# Reading a minibinder's contacts with a DUF5615 protein, one swap at a time

The target is a DUF5615 domain-containing protein from Rhodobacterales, and the binder is an 89-residue minibinder. The structures, and every statement here about stronger or weaker binding, come from computation and not from laboratory measurement.

Target sequence: MKFLIDECLSIALVELAIEAGHVESAHVTRRGMQGWKDHQLMHAIIDDDWTLVTRNSDDFRPRSGSTSQTPCYLGQSLHAGLVCLNLPTGSGRDGQIQYFQTALKFIGNPGDLVNKVLEVDPSPENVEQVVLRIYDFPDDKV

Starting binder sequence: MLSAEEALRLLMDFLRKHGLLQNFEFLRVIAPTARVDEETNIETHEFVLEFRDEETGEIEPIDVTLRYNRKTGDIEVTLTVPPPSRRRQ

Folding the sequences together gives this model.
């Protein structure tokens, strides 16, 4: 897979992806995309078949009952997947590494997240545990 | 409502289709449970699946939940991953 690590996440996550065999993975700052608006980023993601990794999940997948904000994955009939690192508030680089390593361990290589969202959350019962949720997105064919 | 066997097949087909846990050898299922919410039509099937981690050779139980919408056919798979074992002595 080709992971694109979002601006607000550490460049160290690219190394994790490469070590897991996803050798074309990159960070937005190394692709000249830093400071891009979401709609610009979304165009590049779709055109180059990137799998986005973000901690700003609400910007890319709509929340129930919220005002729709474009650009997001809602309008995409075909995409290479979205990885949401839903880290606790105040989590730093080590938390990012833990969450993404957990996701990589279970995605495998080559993996397939076409038209999927992978959510990585802390367990409500044990903050040291990580919960992975995988579902189709968009849930209807628009 | 899906039987435990039907739910397990649906779950394993989903994991295989998406390449999930492909570095793990599936060994067995432990005591599945199921319930349905009549208001939402969502079936919740809970499993403990035993896998062998092919990198370490260790057997790891993984809690897996399949949520199945019996009206739409939509599924959501949840995996609860144990804490990292690097701190075991």
């Amino acid at each position: 897979m080709k992971f694109l690590i979002d601006e607000c996440l550490s460049i160290a996550l690219v190394e994790l992806a490469i070590e897991a065999g996803h050798v074309e993975s990159a960070h937005v700052t190394r692709r000249g995309m830093q400071g891009w608006k979401d709609h610009q980023l979304m165009h590049a993601i779709i055109d180059d078949d990137w799998t986005l990794v973000t901690r700003n999940s609400d910007d890319f997948r709509p929340r129930s009952g919220s005002t729709s904000q474009t650009p997001c994955y809602l309008g995409q009939s075909l995409h290479a997947g979205l990885v949401c690192l839903n880290l606790p508030t105040g989590s730093g680089r080590d938390g990012q590494i833990q969450y993404f390593q957990t996701a990589l361990k279970f995605i495998g290589n080559p993996g397939d997240l076409v038209n999927k969202v992978l959510e990585v959350d802390p367990s409500p019962e044990n903050v040291e545990q990580v919960v992975l949720r995988i579902y189709d997105f968009p849930d209807d064919k628009v | 409502m899906l039987s435990a066997e039907e739910a397990l097949r649906l779950l394993m087909d989903f994991l295989r289709k998406h390449g999930l846990l492909q570095n793990f050898e599936f060994l067995r299922v432990i005591a599945p449970t199921a319930r349905v919410d009549e208001e939402t039509n969502i079936e919740t099937h809970e499993f403990v699946l035993e896998f062998r981690d092919e990198e370490t050779g260790e057997i790891e139980p993984i809690d897996v939940t399949l949520r199945y919408n019996r009206k739409t056919g939509d599924i959501e798979v949840t995996l609860t991953v144990p804490p990292p074992s690097r701190r075991r002595q």

In the starting design, the binder's last strand lies beside a target strand. V77, L79 and V81 of the binder form backbone hydrogen bonds with the target's I134, L132 and V130. On the same strand, the binder's E76 forms a salt bridge with the target's R133. Just past the strand, the binder's P83 rests against E128 and Q129.

The rest of the binder gathers around the target's K105, F106 and K116. F24 packs against K105 and F106, L21 also meets F106, and D53 pairs with K105. From the first helix, F14 reaches K116 and I134, while H18 contacts K116 and hydrogen-bonds to the backbone of D112.

Each trial below changes the parent sequence, meaning the best design so far, which starts as the sequence above.

## The first strand and the first helix

Trial 1 was a single swap, F24→L. In the parent sequence, F24 packed against the target's K105 and F106. The swap is predicted to weaken binding, so F24 stayed. The model placed L24 without confidence, so its contacts can't be read. A likely reason is that leucine lacks the flat aromatic ring that suits a neighbor like F106.

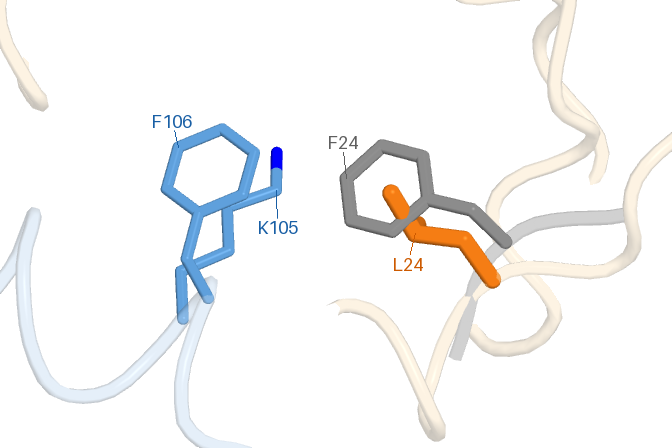
F24→L near the target's K105 and F106, with the old side chain in gray, the new one in orange and the target's residues in blue. Throughout, dashed lines are the polar contacts of just the one model drawn; the description keeps to bonds found in a majority of the models.

Trial 2 combined F14→T, H18→K and V77→L. F14 had packed on K116 and I134, H18 had touched K116 and bonded to the backbone of D112, and V77 had shared a backbone bond with I134. Together the swaps are predicted to weaken binding by a large margin, and the parent sequence was kept. No reliable placement came out for any of the three. One plausible contributor is K18, which would put a positive charge near the target's own K116, but the trial can't separate the swaps.

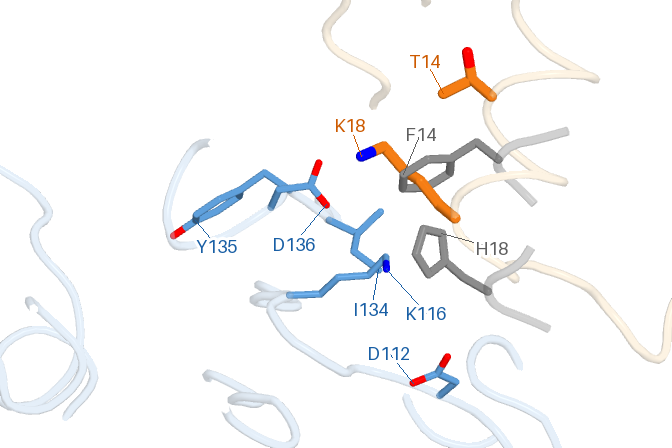
H18→K and F14→T, drawn with the target's D112, K116, I134, Y135 and D136.

## Just past the last strand

Trial 3 changed one residue, P83→I, in the loop after the last strand, where P83 had packed on the target's E128 and Q129. This swap is predicted to strengthen binding by a large margin, and I83 was carried forward. I83 touches Q98, E128, Q129 and V130, and adds a backbone-to-backbone hydrogen bond with E128. Proline has no backbone N–H to offer, which probably explains part of the gain.

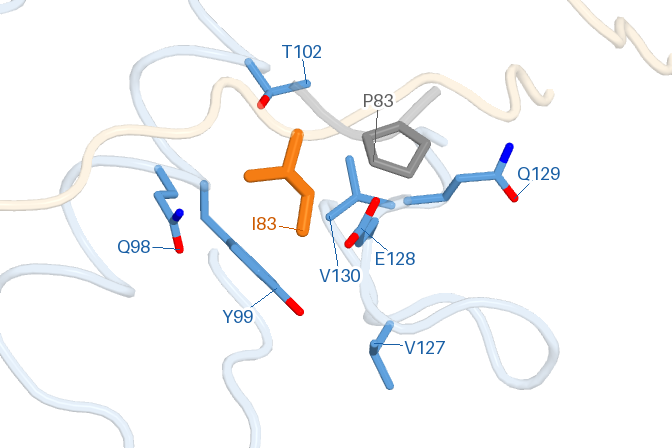
P83→I with the old binder laid onto the new pose, near the target's Q98, Y99, T102, V127, E128, Q129 and V130.

## Along the last strand

Trial 4 brought in I75→K, E76→A and L79→I. I75 had only grazed I134, Y135 and D136. E76 held its salt bridge with R133 and packed on Y135, while L79 packed on L132 and bonded to its backbone. The trio is predicted to weaken binding, and none of it was kept. K75 made the same faint contacts, A76 kept Y135 but lost the salt bridge, and I79 kept only the backbone bond. The lost charge pair may have contributed, though the trial doesn't isolate it.

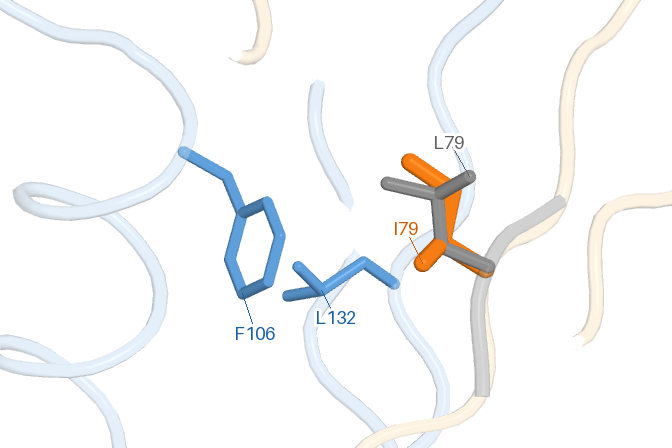
L79→I beside the target's F106 and L132.

Trial 5 tested position 79 alone with L79→K, again replacing a side chain that packed on L132. A large predicted weakening followed, and L79 remained. K79 kept the backbone bond and leaned on F106, but no longer packed on L132. Elsewhere, L21 lost its contacts with F106 and F24 lost K105, while D74, V77 and P84 picked up contacts with D139, I134 and Q98. The probable problem is a charged side chain in a greasy spot.

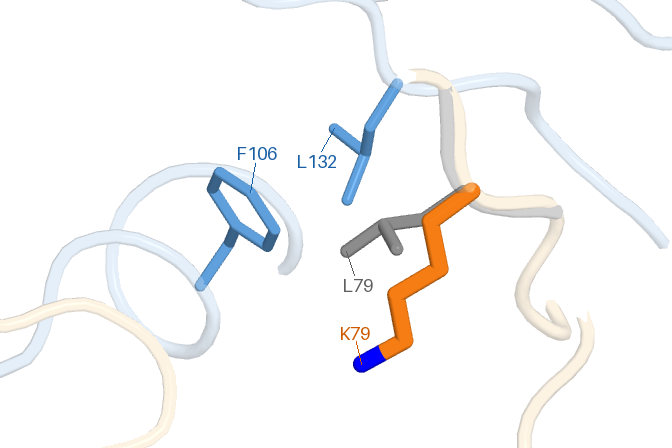
L79→K beside the target's F106 and L132.

## The Q22 loop and the ends of the last strand

Trial 6 joined Q22→H, V77→F and R86→K. Q22 had brushed the target from I107 to G111, V77 held its backbone bond with I134, and R86 had no steady contact. This combination is predicted to weaken binding, so the parent sequence stood. H22 lost its light contacts, F77 kept the backbone bond, and K86 still touched nothing steadily. The salt bridge between the binder's D53 and the target's K105 also disappeared, a possible cause that can't be tied to any one swap.

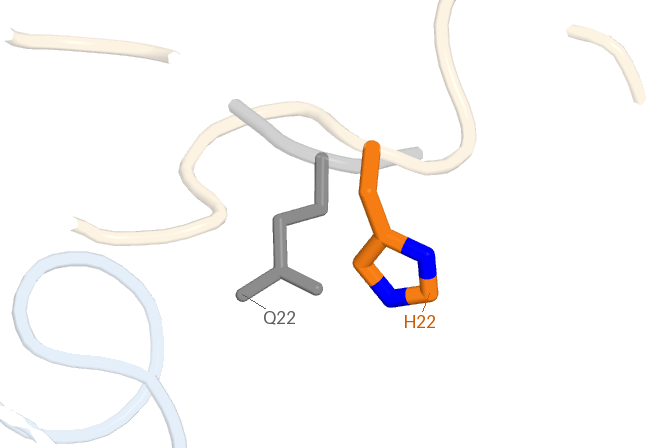
Q22→H with the old binder laid onto the new pose, where no target residue is close enough to be drawn.

Trial 7 used H18→K, V77→F and I83→H. At that point H18 packed on K116, V77 bonded to the backbone of I134, and I83 had the contacts described in trial 3. Binding is predicted to weaken greatly, and all three swaps were dropped. The model gave no trustworthy position for any of the new residues. Replacing greasy I83 with polar histidine may have hurt, but K18 and F77 are equally open to suspicion.

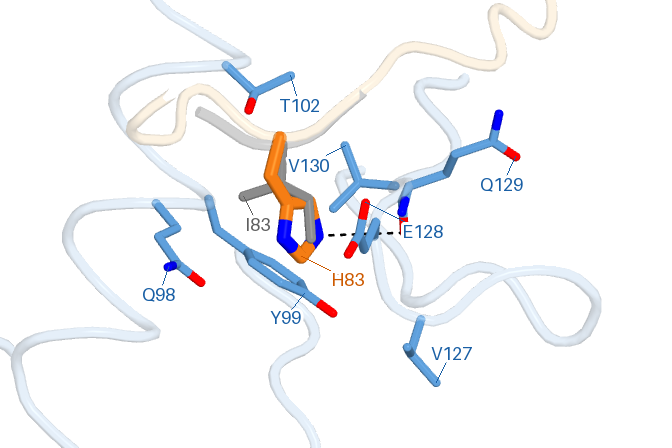
I83→H near the target's Q98, Y99, T102, V127, E128, Q129 and V130.

## The helix end, strand four and the tail

Trial 8 made three changes: H18→S, E60→Y and P84→A. H18 packed on K116, E60 barely met K105, and P84 only skimmed Q98, Q101 and T102. The set is predicted to strengthen binding, and all three swaps joined the parent sequence. S18 still packed on K116, and Y60 formed a hydrogen bond to K105. A84 packed on Q101 and T102, with its backbone hydrogen-bonding to T102. Q22 also bonded to the backbone of I107, and I83 reached Y99. The new polar contacts may account for the gain, but credit can't be divided among the swaps.

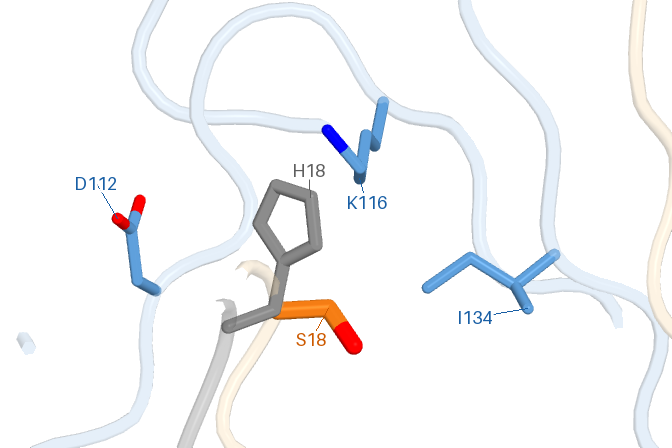
H18→S near the target's D112, K116 and I134.

Trial 9 was D74→N alone. D74 sat close to the target's D139, so two negative charges faced each other. Predicted binding came out about the same, and D74 was retained. N74 formed a hydrogen bond to the backbone of D139, and L20, Q22 and N23 gained bonds to the target's backbone at F106, N109 and K105. Against that, S18 lost K116 and Q22 lost its bond at I107. These losses may have offset the relief of like charges.

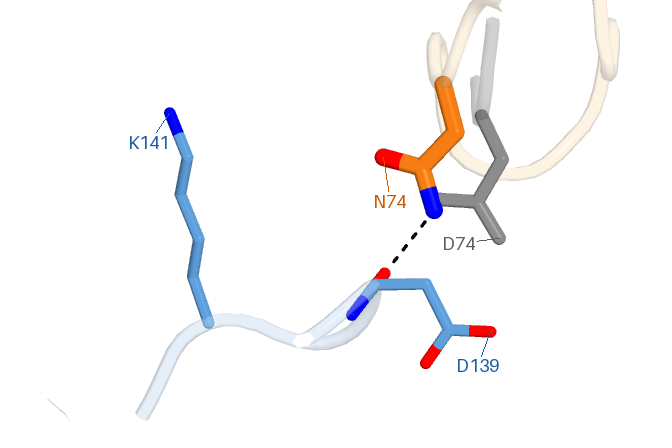
D74→N near the target's D139 and K141.

Trial 10 combined S18→P, G19→Y and V77→F. S18 packed on K116, G19 grazed F106 and I107, and V77 held its backbone bond with I134. The result is a predicted weakening, and the parent sequence was unchanged. P18 and Y19 made only faint contacts, with D112 and I107, while F77 lost the backbone bond. F14 let go of K116, F24 of F106, and Q22 of the I107 backbone. L15 and L79 gained F106, and Y60 packed on K105. The missing strand bond is a reasonable suspect, though not an isolated one.

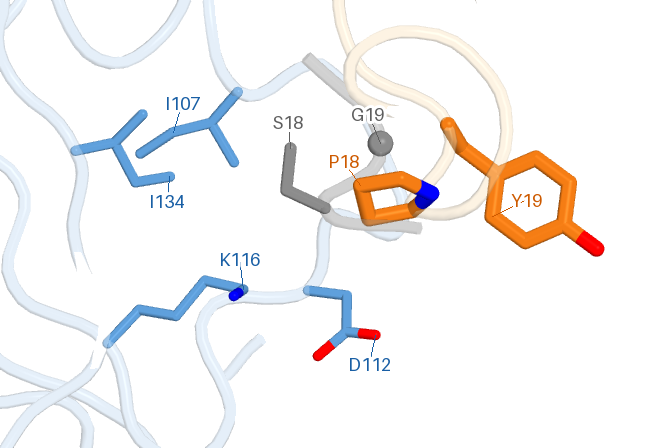
S18→P and G19→Y near the target's I107, D112, K116 and I134.

## The loops on either side of the last strand

Trial 11 put together Q22→H, D74→S and A84→V. Q22 bonded to the backbone of I107 and packed on G108, D74 faced D139, and A84 held Q101 and T102. Little changed in predicted binding, and none of the swaps was adopted. H22 kept only light contacts, S74 formed a hydrogen bond to D139, and V84 preserved everything A84 had done. The bond at S74 may have balanced the loss at position 22.

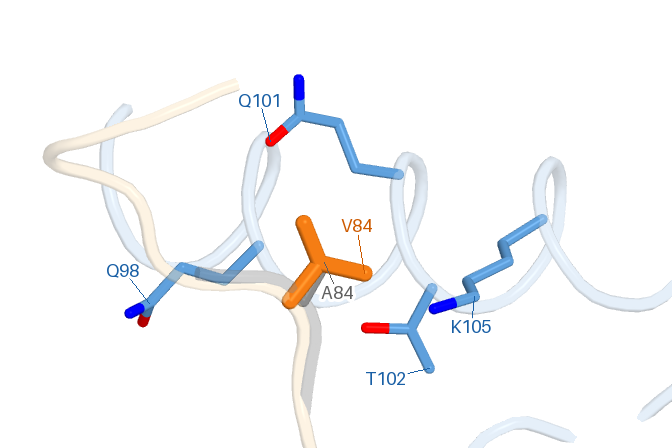
A84→V near the target's Q98, Q101, T102 and K105.

Trial 12 returned to position 83 with I83→M. I83 packed on Q98, Y99, E128 and V130, and shared a backbone bond with E128. Predicted binding was essentially level, so I83 stayed. M83 reproduced every one of those contacts, which fits two greasy side chains of similar bulk.

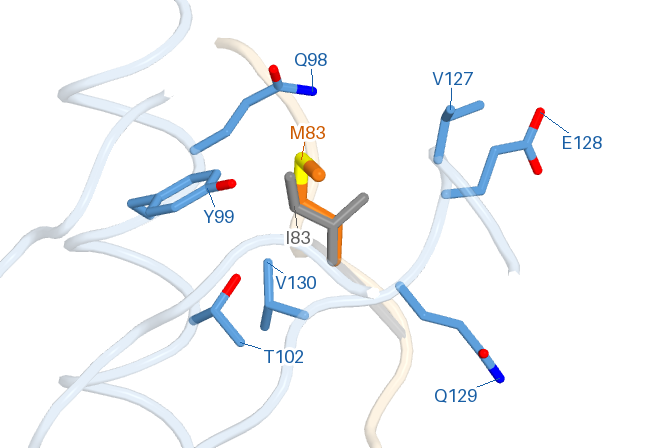
I83→M near the target's Q98, Y99, T102, V127, E128, Q129 and V130.

Trial 13 tried I62→L, A84→S and R86→F. I62 barely met F106, A84 held Q101 and T102, and R86 only grazed Q98 and Q101. The trio is predicted to leave binding about where it was, and the parent sequence carried on. L62 behaved like I62. S84 kept the old contacts and added side-chain hydrogen bonds to T102, while F86 packed on I97. The contacts don't explain why these additions brought no predicted gain.

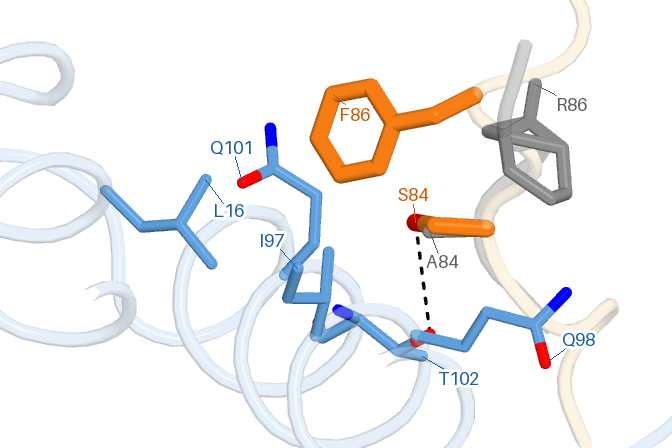
A84→S and R86→F near the target's L16, I97, Q98, Q101 and T102.

## Charge, grease and the strand's two faces

Trial 14 carried S18→T, Q22→D and L79→K. S18 packed on K116, Q22 bonded to the backbone of I107, and L79 packed on L132. Together they are predicted to weaken binding severely, and all were rejected. T18 made only light contacts, D22 made no steady one, and K79 kept just its backbone bond. L20 lost I107 and I134, and L21 lost its backbone bond with F106, while E76 now packed on R133. K79 is the likeliest culprit, since the same swap did similar predicted damage alone in trial 5.

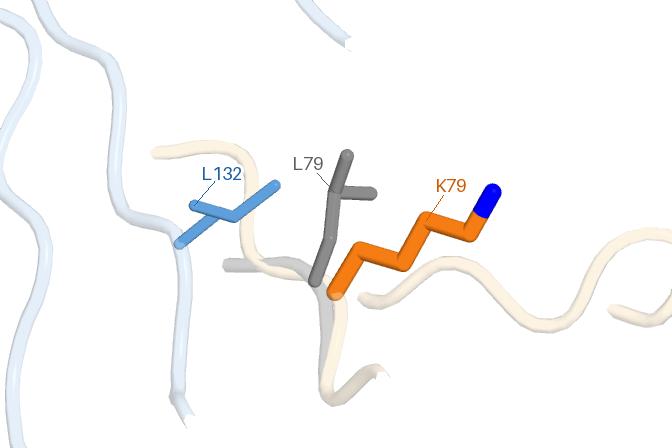
L79→K beside the target's L132.

Trial 15 isolated E76→M. E76 had a salt bridge with R133 and packed on Y135. Its replacement is predicted to make no real difference, and E76 stayed in place. M76 packed on both R133 and Y135 without the salt bridge, so greasy contact may have made up for the lost charge pairing.

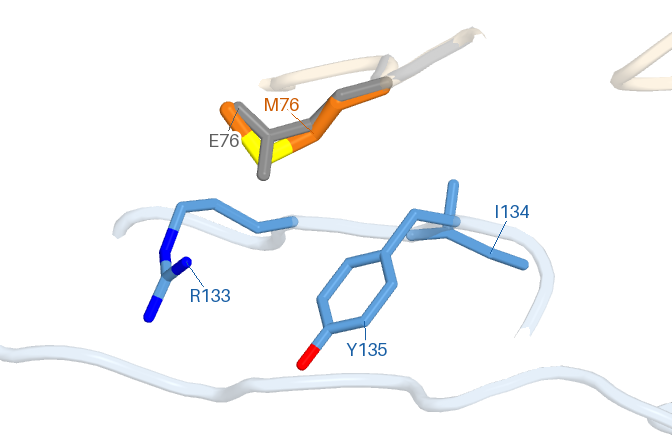
E76→M near the target's R133, I134 and Y135.

Trial 16 grouped F24→L, V77→N and I83→V. F24 packed on K105 and F106, V77 bonded to the backbone of I134, and I83 held its usual contacts. The group is predicted to weaken binding, and the parent sequence survived intact. L24 had no steady contact, N77 kept the backbone bond, and V83 lost only Y99. F14 and S18 also came off K116 and L20 off I107, while L79 gained F106. The lost aromatic at 24 is a fair suspect, because F24→L alone was also predicted to be weaker in trial 1.

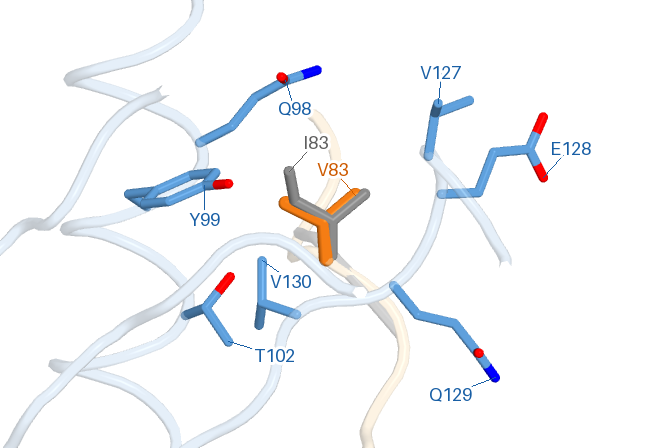
I83→V near the target's Q98, Y99, T102, V127, E128, Q129 and V130.

Trial 17 swapped F14→Q, I75→S and V81→M. F14 packed on K116 and I134, I75 made faint contacts, and V81 packed on F106 and L132 while bonding to the backbone of V130. A steep predicted weakening resulted, and nothing was carried forward. Q14 and S75 scarcely met the target, and M81 kept F106 and its backbone bond but lost L132. Trading aromatic F14 for a polar side chain probably contributed, although three swaps changed at once.

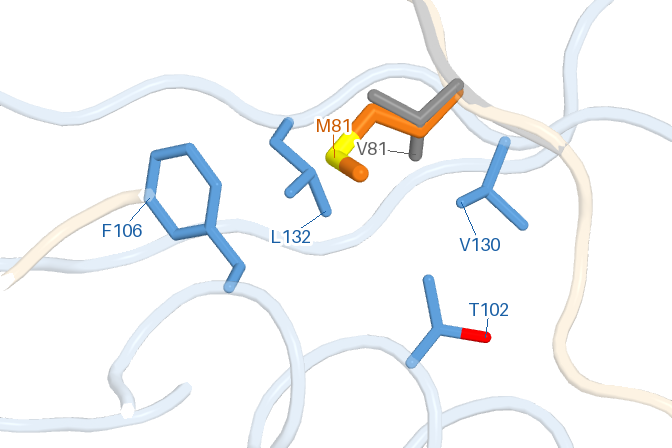
V81→M near the target's T102, F106, V130 and L132.

Trial 18 paired E76→M with V81→S and R86→S. E76 and V81 had the contacts already described, and R86 only grazed Q98 and Q101. This version is predicted to weaken binding, so the parent sequence remained. M76 again packed on R133 and Y135, and S86 gained D94, I97 and Q98, but S81 lost L132. Since E76→M alone was neutral in trial 15, the small polar side chain at 81 is the more likely cause.

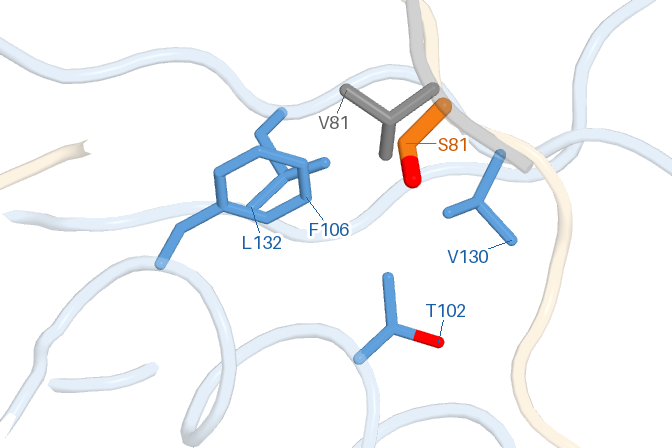
V81→S near the target's T102, F106, V130 and L132.

Trial 19 combined L20→M, E76→F and T80→V. L20 packed on F106, I107 and I134, E76 had its salt bridge and Y135, and T80 packed on Q129. The combination is predicted to strengthen binding, and all three swaps were carried forward. M20 and V80 kept the contacts of the residues they replaced, and F76 packed on R133 and Y135, while T78 lost R133. An aromatic ring beside Y135 may help, but the trial doesn't isolate it.

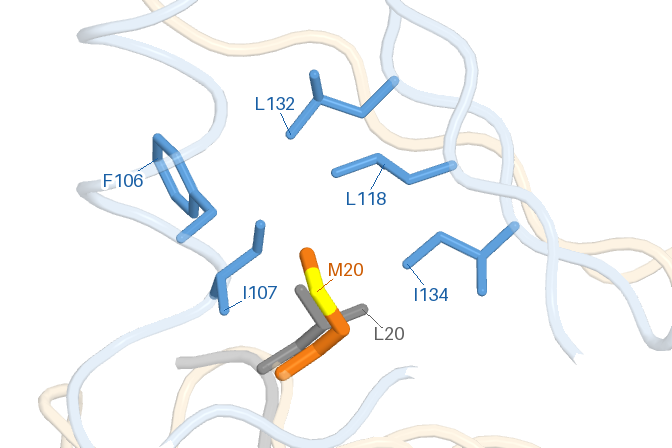
L20→M near the target's F106, I107, L118, L132 and I134.

That last version is the overall best, with a large predicted improvement over the start. It carries P83→I, H18→S, E60→Y, P84→A, L20→M, E76→F and T80→V.

Final binder sequence: MLSAEEALRLLMDFLRKSGMLQNFEFLRVIAPTARVDEETNIETHEFVLEFRDEETGEIYPIDVTLRYNRKTGDIFVTLVVPIASRRRQ

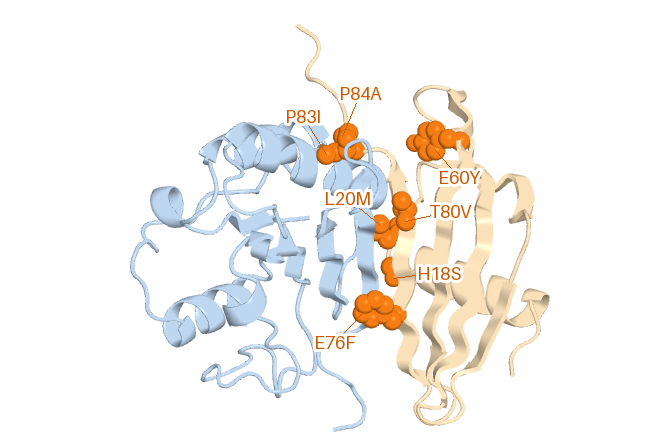
The whole final complex, with the target in pale blue, the binder in pale orange and the side chains that differ from the start as orange spheres.

## What this target wants from a binder

The predictions favor a binder strand that pairs with the target's V130 to I134 and carries greasy side chains at key points. L79 is the clearest case: lysine there was predicted to be very costly on its own. V81 probably needs to stay greasy and compact, since serine and methionine both lost L132, though each came with other swaps. V77 was never tested alone, but every set that replaced it was predicted to be weaker.

Position 83 favors a greasy side chain that allows the backbone bond with E128. Isoleucine was far better than proline in the predictions, and methionine matched it. Next door, alanine, valine and serine at 84 all kept the contacts with Q101 and T102.

Around the target's F106, an aromatic at 24 is favored over leucine. F14 also looks important beside K116 and I134, though its replacements were tested only in groups. Near K116, a small serine at 18 sat in a favored set, while lysine appeared only in sets predicted to be much weaker, so added positive charge there is best avoided.

Position 76 is more flexible. Methionine matched glutamate, and phenylalanine belonged to a favored set, so greasy contact with R133 and Y135 can apparently stand in for a salt bridge. Tyrosine at 60, bonding to K105, also came in with a favored set. At 74, close to D139, asparagine alone was neutral, so easing that like-charge contact offers no clear predicted gain.